# Engineering a nanobody against an Aha1-like domain

How can a nanobody's loops fit a surface where nonpolar side chains lie among polar groups and exposed backbone? Burying nonpolar atoms releases water, but a buried polar group needs a new hydrogen-bond partner. The surface here, built from helices, strands and loops, belongs to the Activator of Hsp90 ATPase homologue 1/2-like C-terminal domain-containing protein of *Jiulongibacter sediminis*.

Target sequence: MTTEILAEPGKLDFYIKRMFRASLPLVYRTFTEKDLFVKWFMPADAGLTAESMNCREGGSFHLSHSGPGGMKMGFKGVYHEVSPENGIIKTSEFIGLPQKLLPVLEMTTFKQIDEERSEVTIHTICPSVAYRDNMISAGMKPTLDITHFQLQNLLDSLS

Starting nanobody (VHH): QVQLVESGGGLVQPGGSLRLSCAASGFTISKYFMAWFRQAPGKEREGVSWLFSTFGFTTYVDSVKDRFTISRHNANNTVYLQMNMLKPEDTAIYYCAAARAPLLLSSPRYIDYWGQGTQVTVSS

Folding the sequences together gives this model.
């Protein structure tokens, strides 16, 4: 199983798709429960922690991790939808760079494929084409390959 | 075949300057995230300077901040490390490194390509 990124040239958005060997309820827990989410969402060496993660409609989140040279980096934002049926909709702002970046709209959906497999689709809408292209070209695929491998390992340990 | 080849090391007195070069072949440096690491005698290899060209900034370990500058020249596929106000503590083998993502430069285990290294010795 591999992570796919689908990005049409000149568009504001892209899709990330990945199949996982796990039930939909289990995959959903790894995206919504703070203590599970921090175990997989960043490469393990980054040391992801949740200063807050109120994963419910209207809740806020603030996650922190280390970058190269010990740079303090992270993500903050607000959840707008959180349910297995409708997925997770959030606005997310990457923080810790000298340049302030605008938030993105991120919509995660979960689909049970068969008795053993679930598909996660992440649809991201960016404020400009250049922003989107920079996000993708900043090593998105190699990073996701690592974190989604970690997620599959976490899922295996829970089932 | 991918190669990173460092040059420009040498012996220098405290307070002096050196410019290291890292010439890349077999890939385009603008498509990778580049860094310099160093390894002093008896110590672990540590990151020194990172170039996040996609984001338009650089970062440095505190011990070299304001003394070292990482840069690149895309036309000759080369990364540089300008080292000023050198101290005996800067004595090390300096390595060029390349990875496919900025966070992957945090750990040697995720580095895709290493150079062979160039010796810098600061002594009086």
């Amino acid at each position: 199983m591999t992570t796919e990124i689908l990005a049409e040239p000149g568009k504001l958005d892209f899709y990330i798709k990945r199949m996982f060997r796990a039930s939909l309820p289990l995959v959903y827990r790894t995206f919504t429960e703070k203590d599970l989410f921090v175990k997989w969402f960043m490469p393990a060496d980054a040391g992801l922690t949740a200063e807050s993660m109120n994963c419910r409609e209207g809740g806020s989140f603030h996650l922190s991790h280390s970058g190269p040279g010990g740079m303090k980096m992270g993500f903050k934002g607000v959840y707008h939808e959180v349910s297995p049926e409708n997925g997770i909709i959030k606005t997310s702002e990457f923080i810790g760079l000298p340049q302030k970046l605008l938030p993105v709209l991120e919509m995660t959906t979960f689909k049970q494929i068969d008795e053993e497999r679930s598909e996660v689709t992440i649809h991201t809408i960016c404020p400009s084409v250049a922003y989107r292209d920079n996000m993708i070209s900043a090593g998105m695929k190699p990073t996701l390959d690592i974190t989604h491998f970690q997620l599959q390992n976490l899922l295996d340990s829970l089932s | 075949q991918v190669q990173l080849v460092e040059s420009g090391g040498g012996l220098v007195q405290p307070g002096g300057s050196l410019r290291l070069s890292c010439a890349a072949s077999g890939f385009t440096i603008s498509k990778y995230f580049m860094a310099w690491f160093r390894q002093a005698p008896g110590k672990e290899r540590e990151g020194v300077s990172w170039l996040f060209s996609t984001f338009g900034f650089t970062t440095y370990v505190d011990s070299v901040k304001d003394r070292f500058t990482i840069s690149r020249h895309n036309a000759n596929n080369t990364v540089y490390l300008q080292m000023n106000m050198l101290k005996p503590e800067d004595t090390a083998i300096y390595y060029c490194a390349a990875a496919r993502a900025p966070l992957l430069l945090s750990s040697p285990r995720y580095i895709d390509y290493w150079g062979q290294g160039t010796q810098v010795t600061v002594s009086s």

All structures, and all judgments of whether binding rises, falls or holds, are computed rather than measured. Each step mutates the parent sequence, meaning the best nanobody so far. Numbering is sequential along each chain and follows no antibody scheme.

1. The binder mutations are T54Q in CDR2 and P102T in CDR3. T54 rests against target N134, while P102 only grazes target P68 and A138. Relative to the parent sequence, predicted affinity is maintained. Q54 moves to target S137, T102 stays marginal, and binder F55 adds a backbone hydrogen bond to target Q99. These small adjustments seem to balance, and neither mutation is kept.

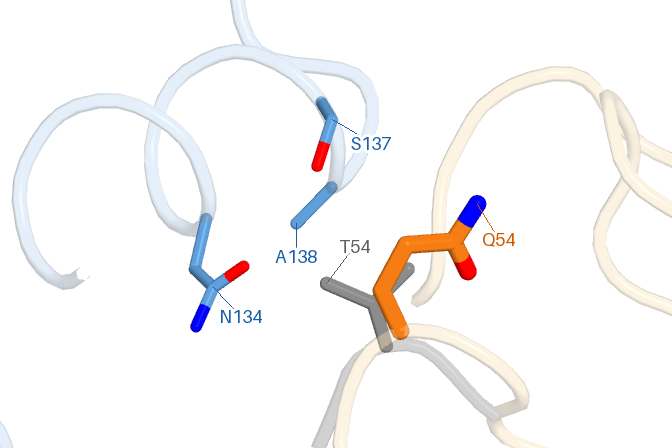
T54Q beside target N134, S137 and A138, with the old side chain gray, the new one orange and target residues blue. Each close-up shows one of several predicted models, with close polar atoms joined by dashes; a bond that most other predictions lack is treated as absent in the text.

2. R100K and A101T alter CDR3 residues lying against target P142 and G139, respectively. The computed verdict is poorer binding, so both are discarded. Those contacts survive and T101 hydrogen-bonds to target T143, but binder L103 loses target H65 while binder L104 gains target P43. The loop may be settling less favorably despite the added bond.

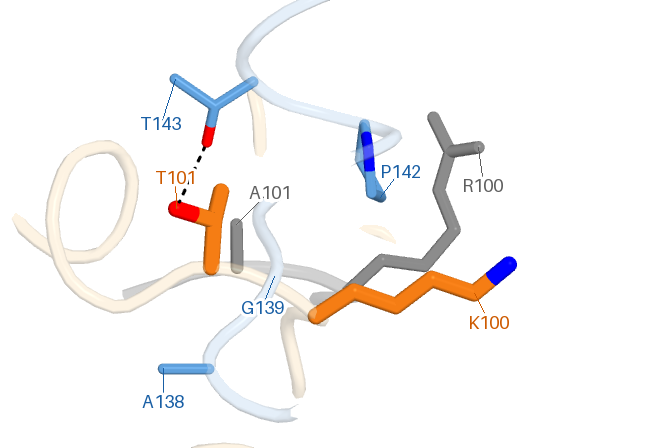
R100K and A101T with target A138, G139, P142 and T143.

3. L103A shortens a side chain that meets target M42 and H65, and S106K lengthens one that skims target G67 and P68. Modeling suggests that the binder loses affinity. A103 hardly reaches target M42, whereas K106 hydrogen-bonds to target S66 and the backbone of target D45. Lost nonpolar packing may outweigh these polar gains, and the parent sequence stands.

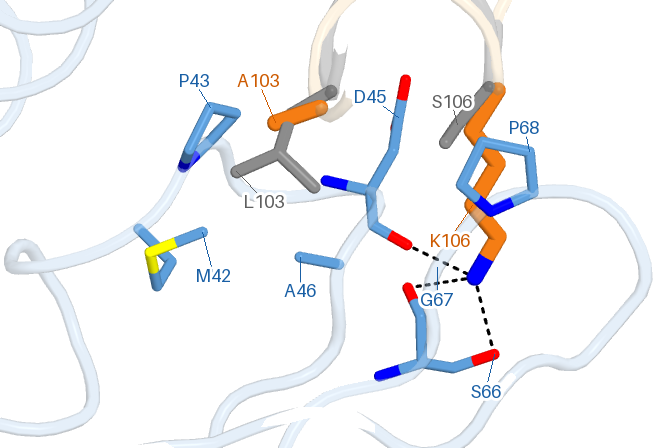
L103A and S106K with target M42, D45, S66, G67 and P68.

4. T59F changes a CDR2 residue touching target M71, and L105N a CDR3 residue brushing target P68. In this mutant, predicted binding is preserved. F59 spreads over target P68, M71, M73 and P98, and N105 bonds to the backbone of target D45. However, the pose shifts and other contacts are lost, including binder F57 with target M71, perhaps cancelling the gain. Neither mutation is retained.

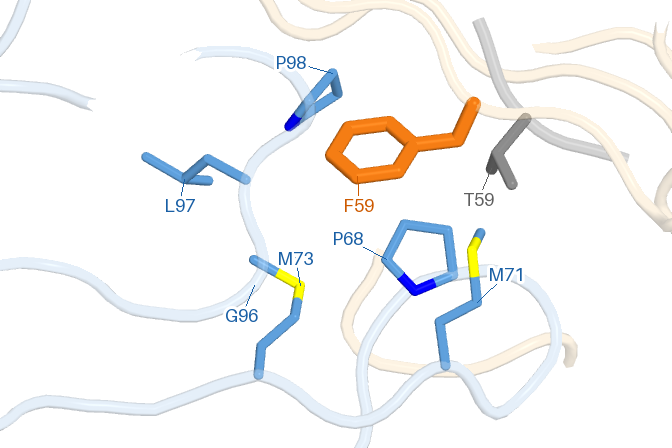
T59F with target P68, M71, M73 and P98.

5. S106G removes a side chain in faint contact with target G67 and P68, while Y110Q replaces a CDR3 ring lying on target D45 and I146. Against the parent sequence, the variant ranks far lower for predicted binding and is dropped. No reliable pose emerges, so contacts cannot explain the result. Loss of the ring and extra flexibility from glycine are both plausible causes.

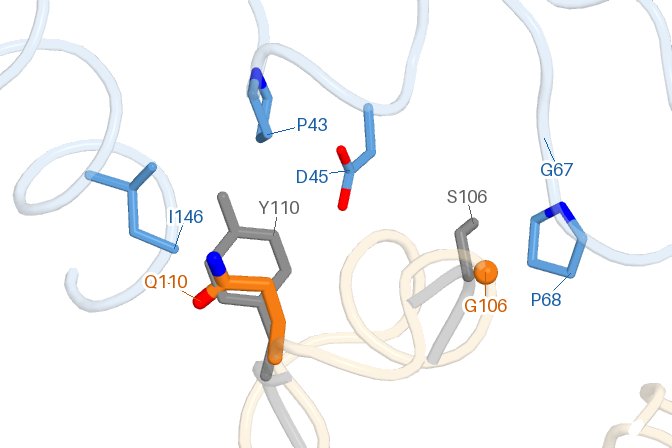
S106G and Y110Q with target D45, G67, P68 and I146.

6. T54L and L104F enlarge residues that touch target N134 and I146, respectively. In the model, the pair neither helps nor hurts binding. L54 meets target S137 and A138, and F104 covers target P142, T143 and I146. This helical face apparently accepts extra nonpolar bulk without rewarding it. The parent sequence is unchanged.

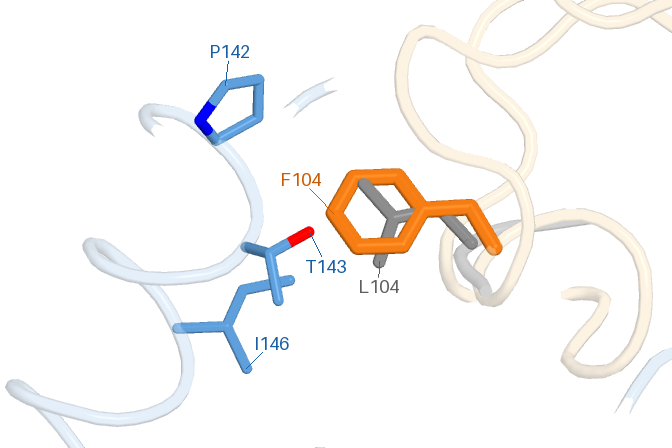
L104F with target P142, T143 and I146.

7. T54E and L104Y revisit the same contacts with target N134 and I146. Predicted affinity decreases relative to the parent sequence, and both are set aside. E54 makes only glancing contact, while Y104 lies on target P142 and I146 and bonds to the proline's backbone. Weaker packing at 54 or the cost of desolvating the new polar groups could be responsible.

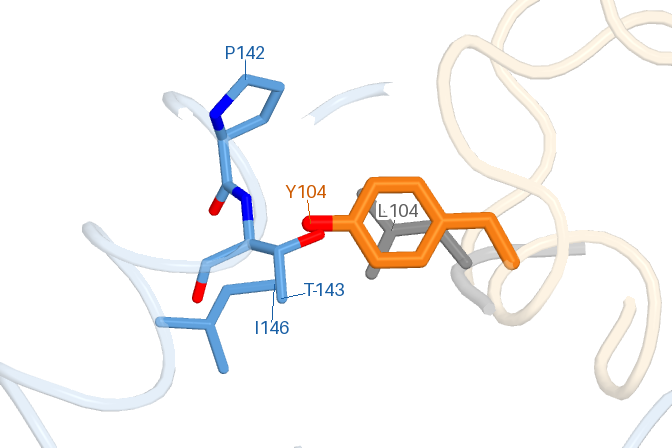
L104Y with target P142, T143 and I146.

8. T54D replaces the threonine on target N134, and P102F the proline that scarcely reaches target P68 and A138. The computed result is improved binding, and both enter the parent sequence. D54 has no stable contact, but F102 fits against target P68, M73 and L97 and forms a backbone-to-backbone hydrogen bond with target A138. Filling this nonpolar space is the likelier explanation, although neither mutation is tested alone.

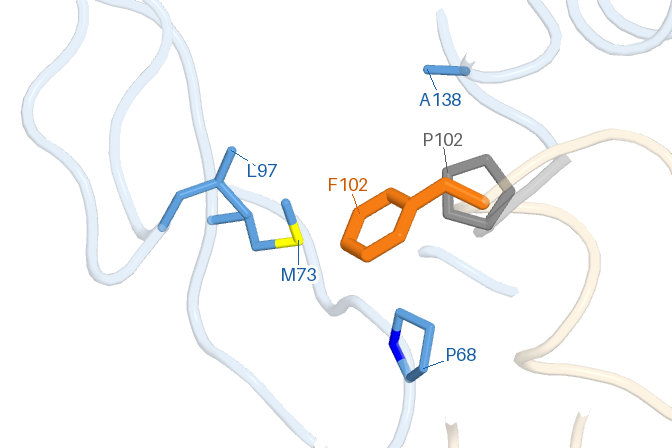
P102F with target P68, M73, L97 and A138.

9. A101S adds a hydroxyl to the residue resting on target G139. Modeling suggests that the binder retains its affinity. S101 hydrogen-bonds to target T143 and the backbone of target G139, while binder F102 loses target P68. The new bonds may merely repay lost packing and hydration, and alanine stays.

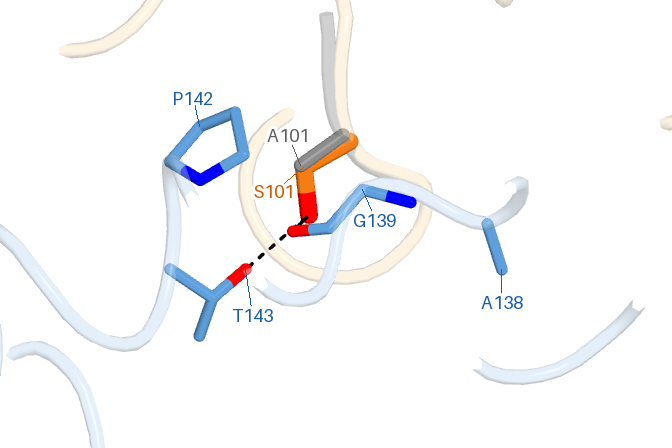
A101S with target A138, G139, P142 and T143.

10. L103I moves the branch point of a side chain now touching target M42, H65 and M73. The mutant shows enhanced predicted binding and becomes the parent sequence. I103 keeps target M42 and H65, binder F102 trades target M73 for M71, and binder F52 trades target P68 for L97. Since size is unchanged, the benefit probably comes from shape and the repacking of neighbors.

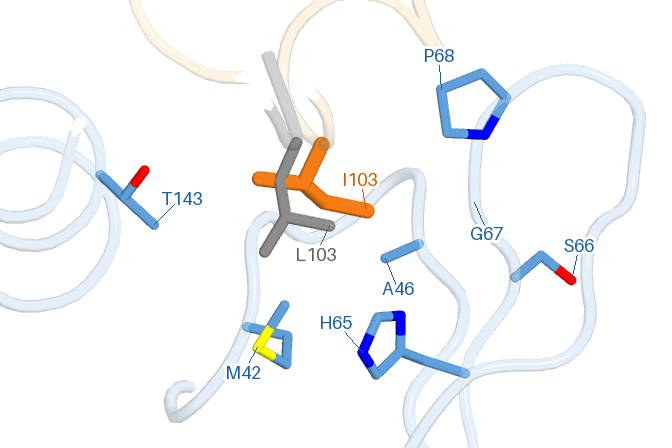
L103I with target M42, H65 and P68.

11. F102M replaces the ring on target P68 and M71, and L104I reshapes the residue on target P142 and I146. Compared with the parent sequence, the variant ranks lower for computed binding. M102 contacts target L97 instead and makes a backbone bond with target A138, while I104 meets target P43 and I146. A flexible chain may substitute poorly for the ring, though I104 could also contribute. Both are rejected.

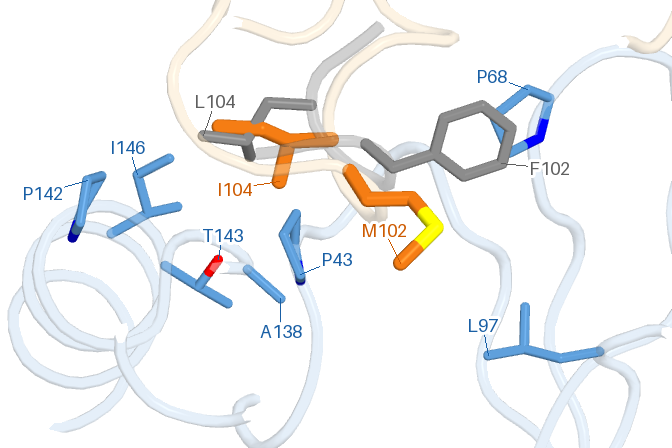
F102M and L104I with target P43, P68, L97, A138, P142 and I146.

12. D54T restores threonine where aspartate just grazes target A138, and F55Y adds a hydroxyl to the CDR2 ring on target L97, Q99 and L101. Together they help predicted binding and are carried forward. T54 settles on target N134 and A138, and Y55 spans target L97, L101 and N134. Closer CDR2 packing against the helix may explain the gain, which cannot be assigned to either mutation.

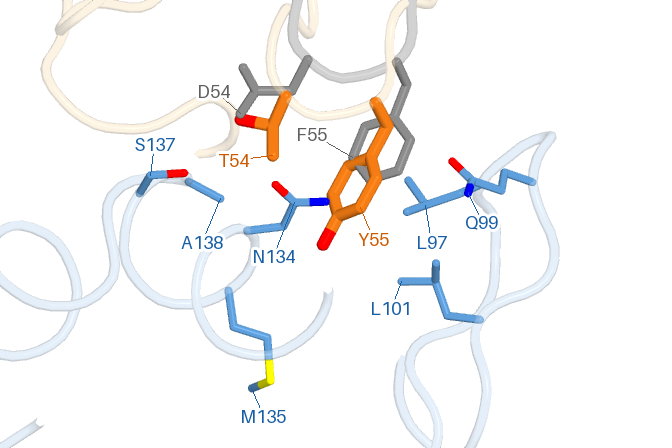
D54T and F55Y with target L97, Q99, L101, N134 and A138.

13. F102Y alters the contact with target P68 and M71, and I103Y the contact with target M42. Predicted affinity falls far below that of the parent sequence, which is retained. Y102 turns toward target H65, M73 and F94, bonding to the histidine, while Y103 bonds to target T143. Added bulk and polarity probably disturb the fit more than these hydrogen bonds can offset.

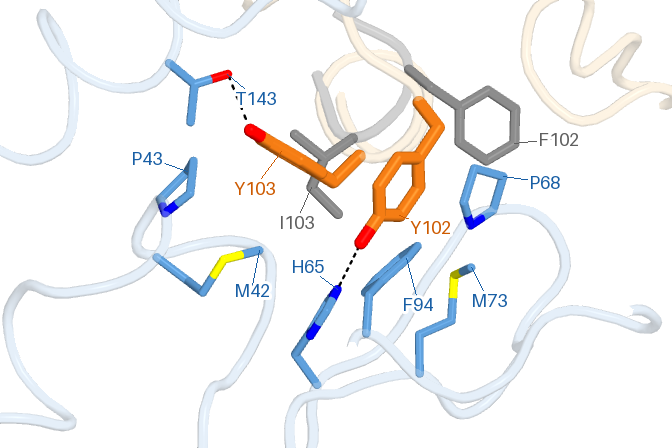
F102Y and I103Y with target M42, H65, M73, F94 and T143.

14. Y55D puts an acid in place of the ring on target L97, L101 and N134, and S106R extends a residue touching target P68. The prediction is much poorer binding, so neither is kept. R106 bonds to the backbone of target D45 and S66, but D55 finds no steady partner and binder T54 loses its packing. Disruption of this CDR2 patch is the likely cost.

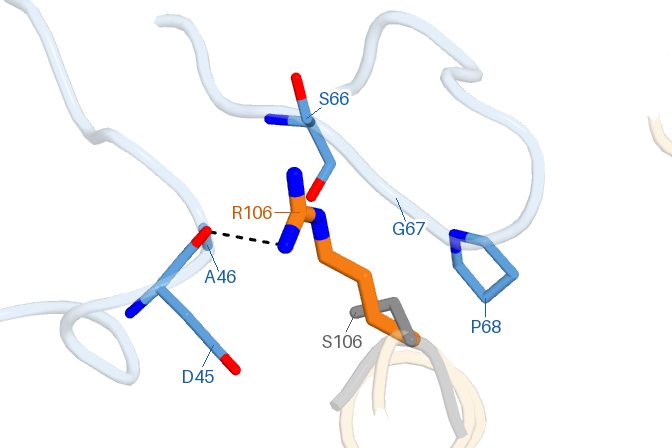
S106R with target D45, A46, S66, G67 and P68.

15. S107Y replaces a CDR3 serine that touches and hydrogen-bonds to target D45. Modeling indicates a loss of affinity, and serine remains. Y107 lies against target D45 and A46, but its hydrogen bond goes to the backbone of target S66. The short serine seems better placed to satisfy the aspartate.

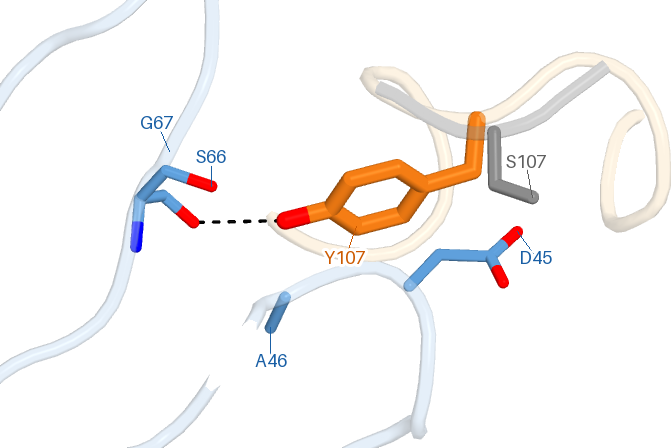
S107Y with target D45, A46, S66 and G67.

16. S106T adds a methyl group to the residue against target P68. Predicted binding is preserved in this mutant. T106 contacts target G67 instead, and binder L104 regains target P142. The position appears to tolerate a similar small residue, but the mutation is not adopted.

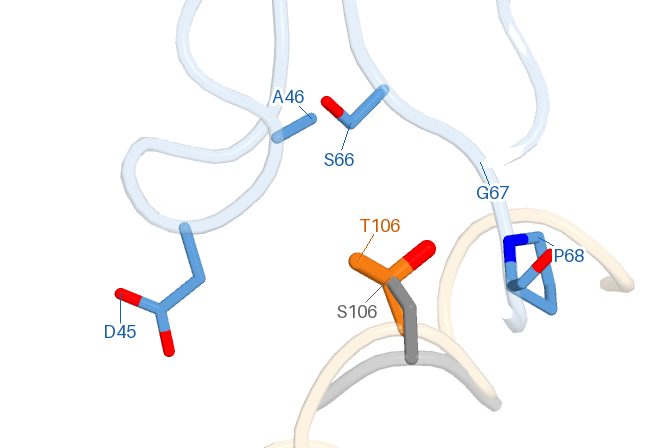
S106T with target S66, G67 and P68.

The best design is the parent sequence from step 12. It carries F55Y, P102F and L103I, has a confidently modeled interface, and ranks far above the start for predicted binding.

Final sequence: QVQLVESGGGLVQPGGSLRLSCAASGFTISKYFMAWFRQAPGKEREGVSWLFSTYGFTTYVDSVKDRFTISRHNANNTVYLQMNMLKPEDTAIYYCAAARAFILLSSPRYIDYWGQGTQVTVSS

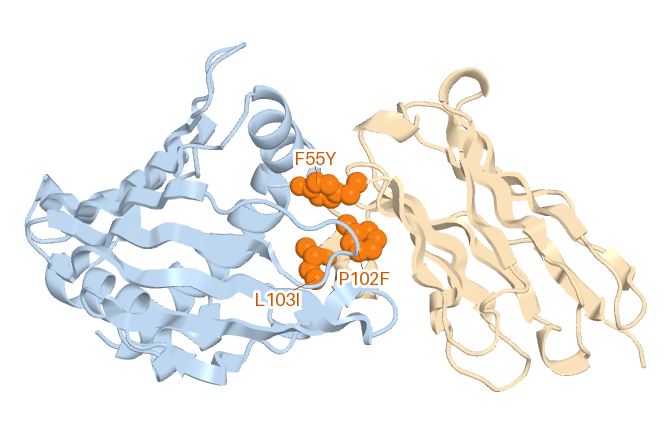
The final complex, with the target pale blue, the binder pale orange and side chains that differ from the start as orange spheres.

The predictions favor a largely nonpolar grip from CDR2 and CDR3. In CDR3, they prefer phenylalanine at 102 against target P68 and M71, and isoleucine at 103 against target M42, the only gain traced to a single mutation. Binder L104 and Y110 cover target I146, while a small hydroxyl side chain at 107 serves target D45. In CDR2, they favor threonine at 54 beside an aromatic ring at 55, together covering target L97, L101, N134 and A138. Binder F33, W50, F52 and F57 supply further aromatic contacts, although alternatives are untested.

The predictions disfavor tyrosine at binder position 107. On the less certain evidence of paired mutations, they also discourage removing the rings at 55, 102 or 110, shrinking 103, or placing tyrosines at both 102 and 103. An added hydrogen bond is not enough to raise predicted affinity here, especially when it comes at the expense of well-fitted nonpolar packing.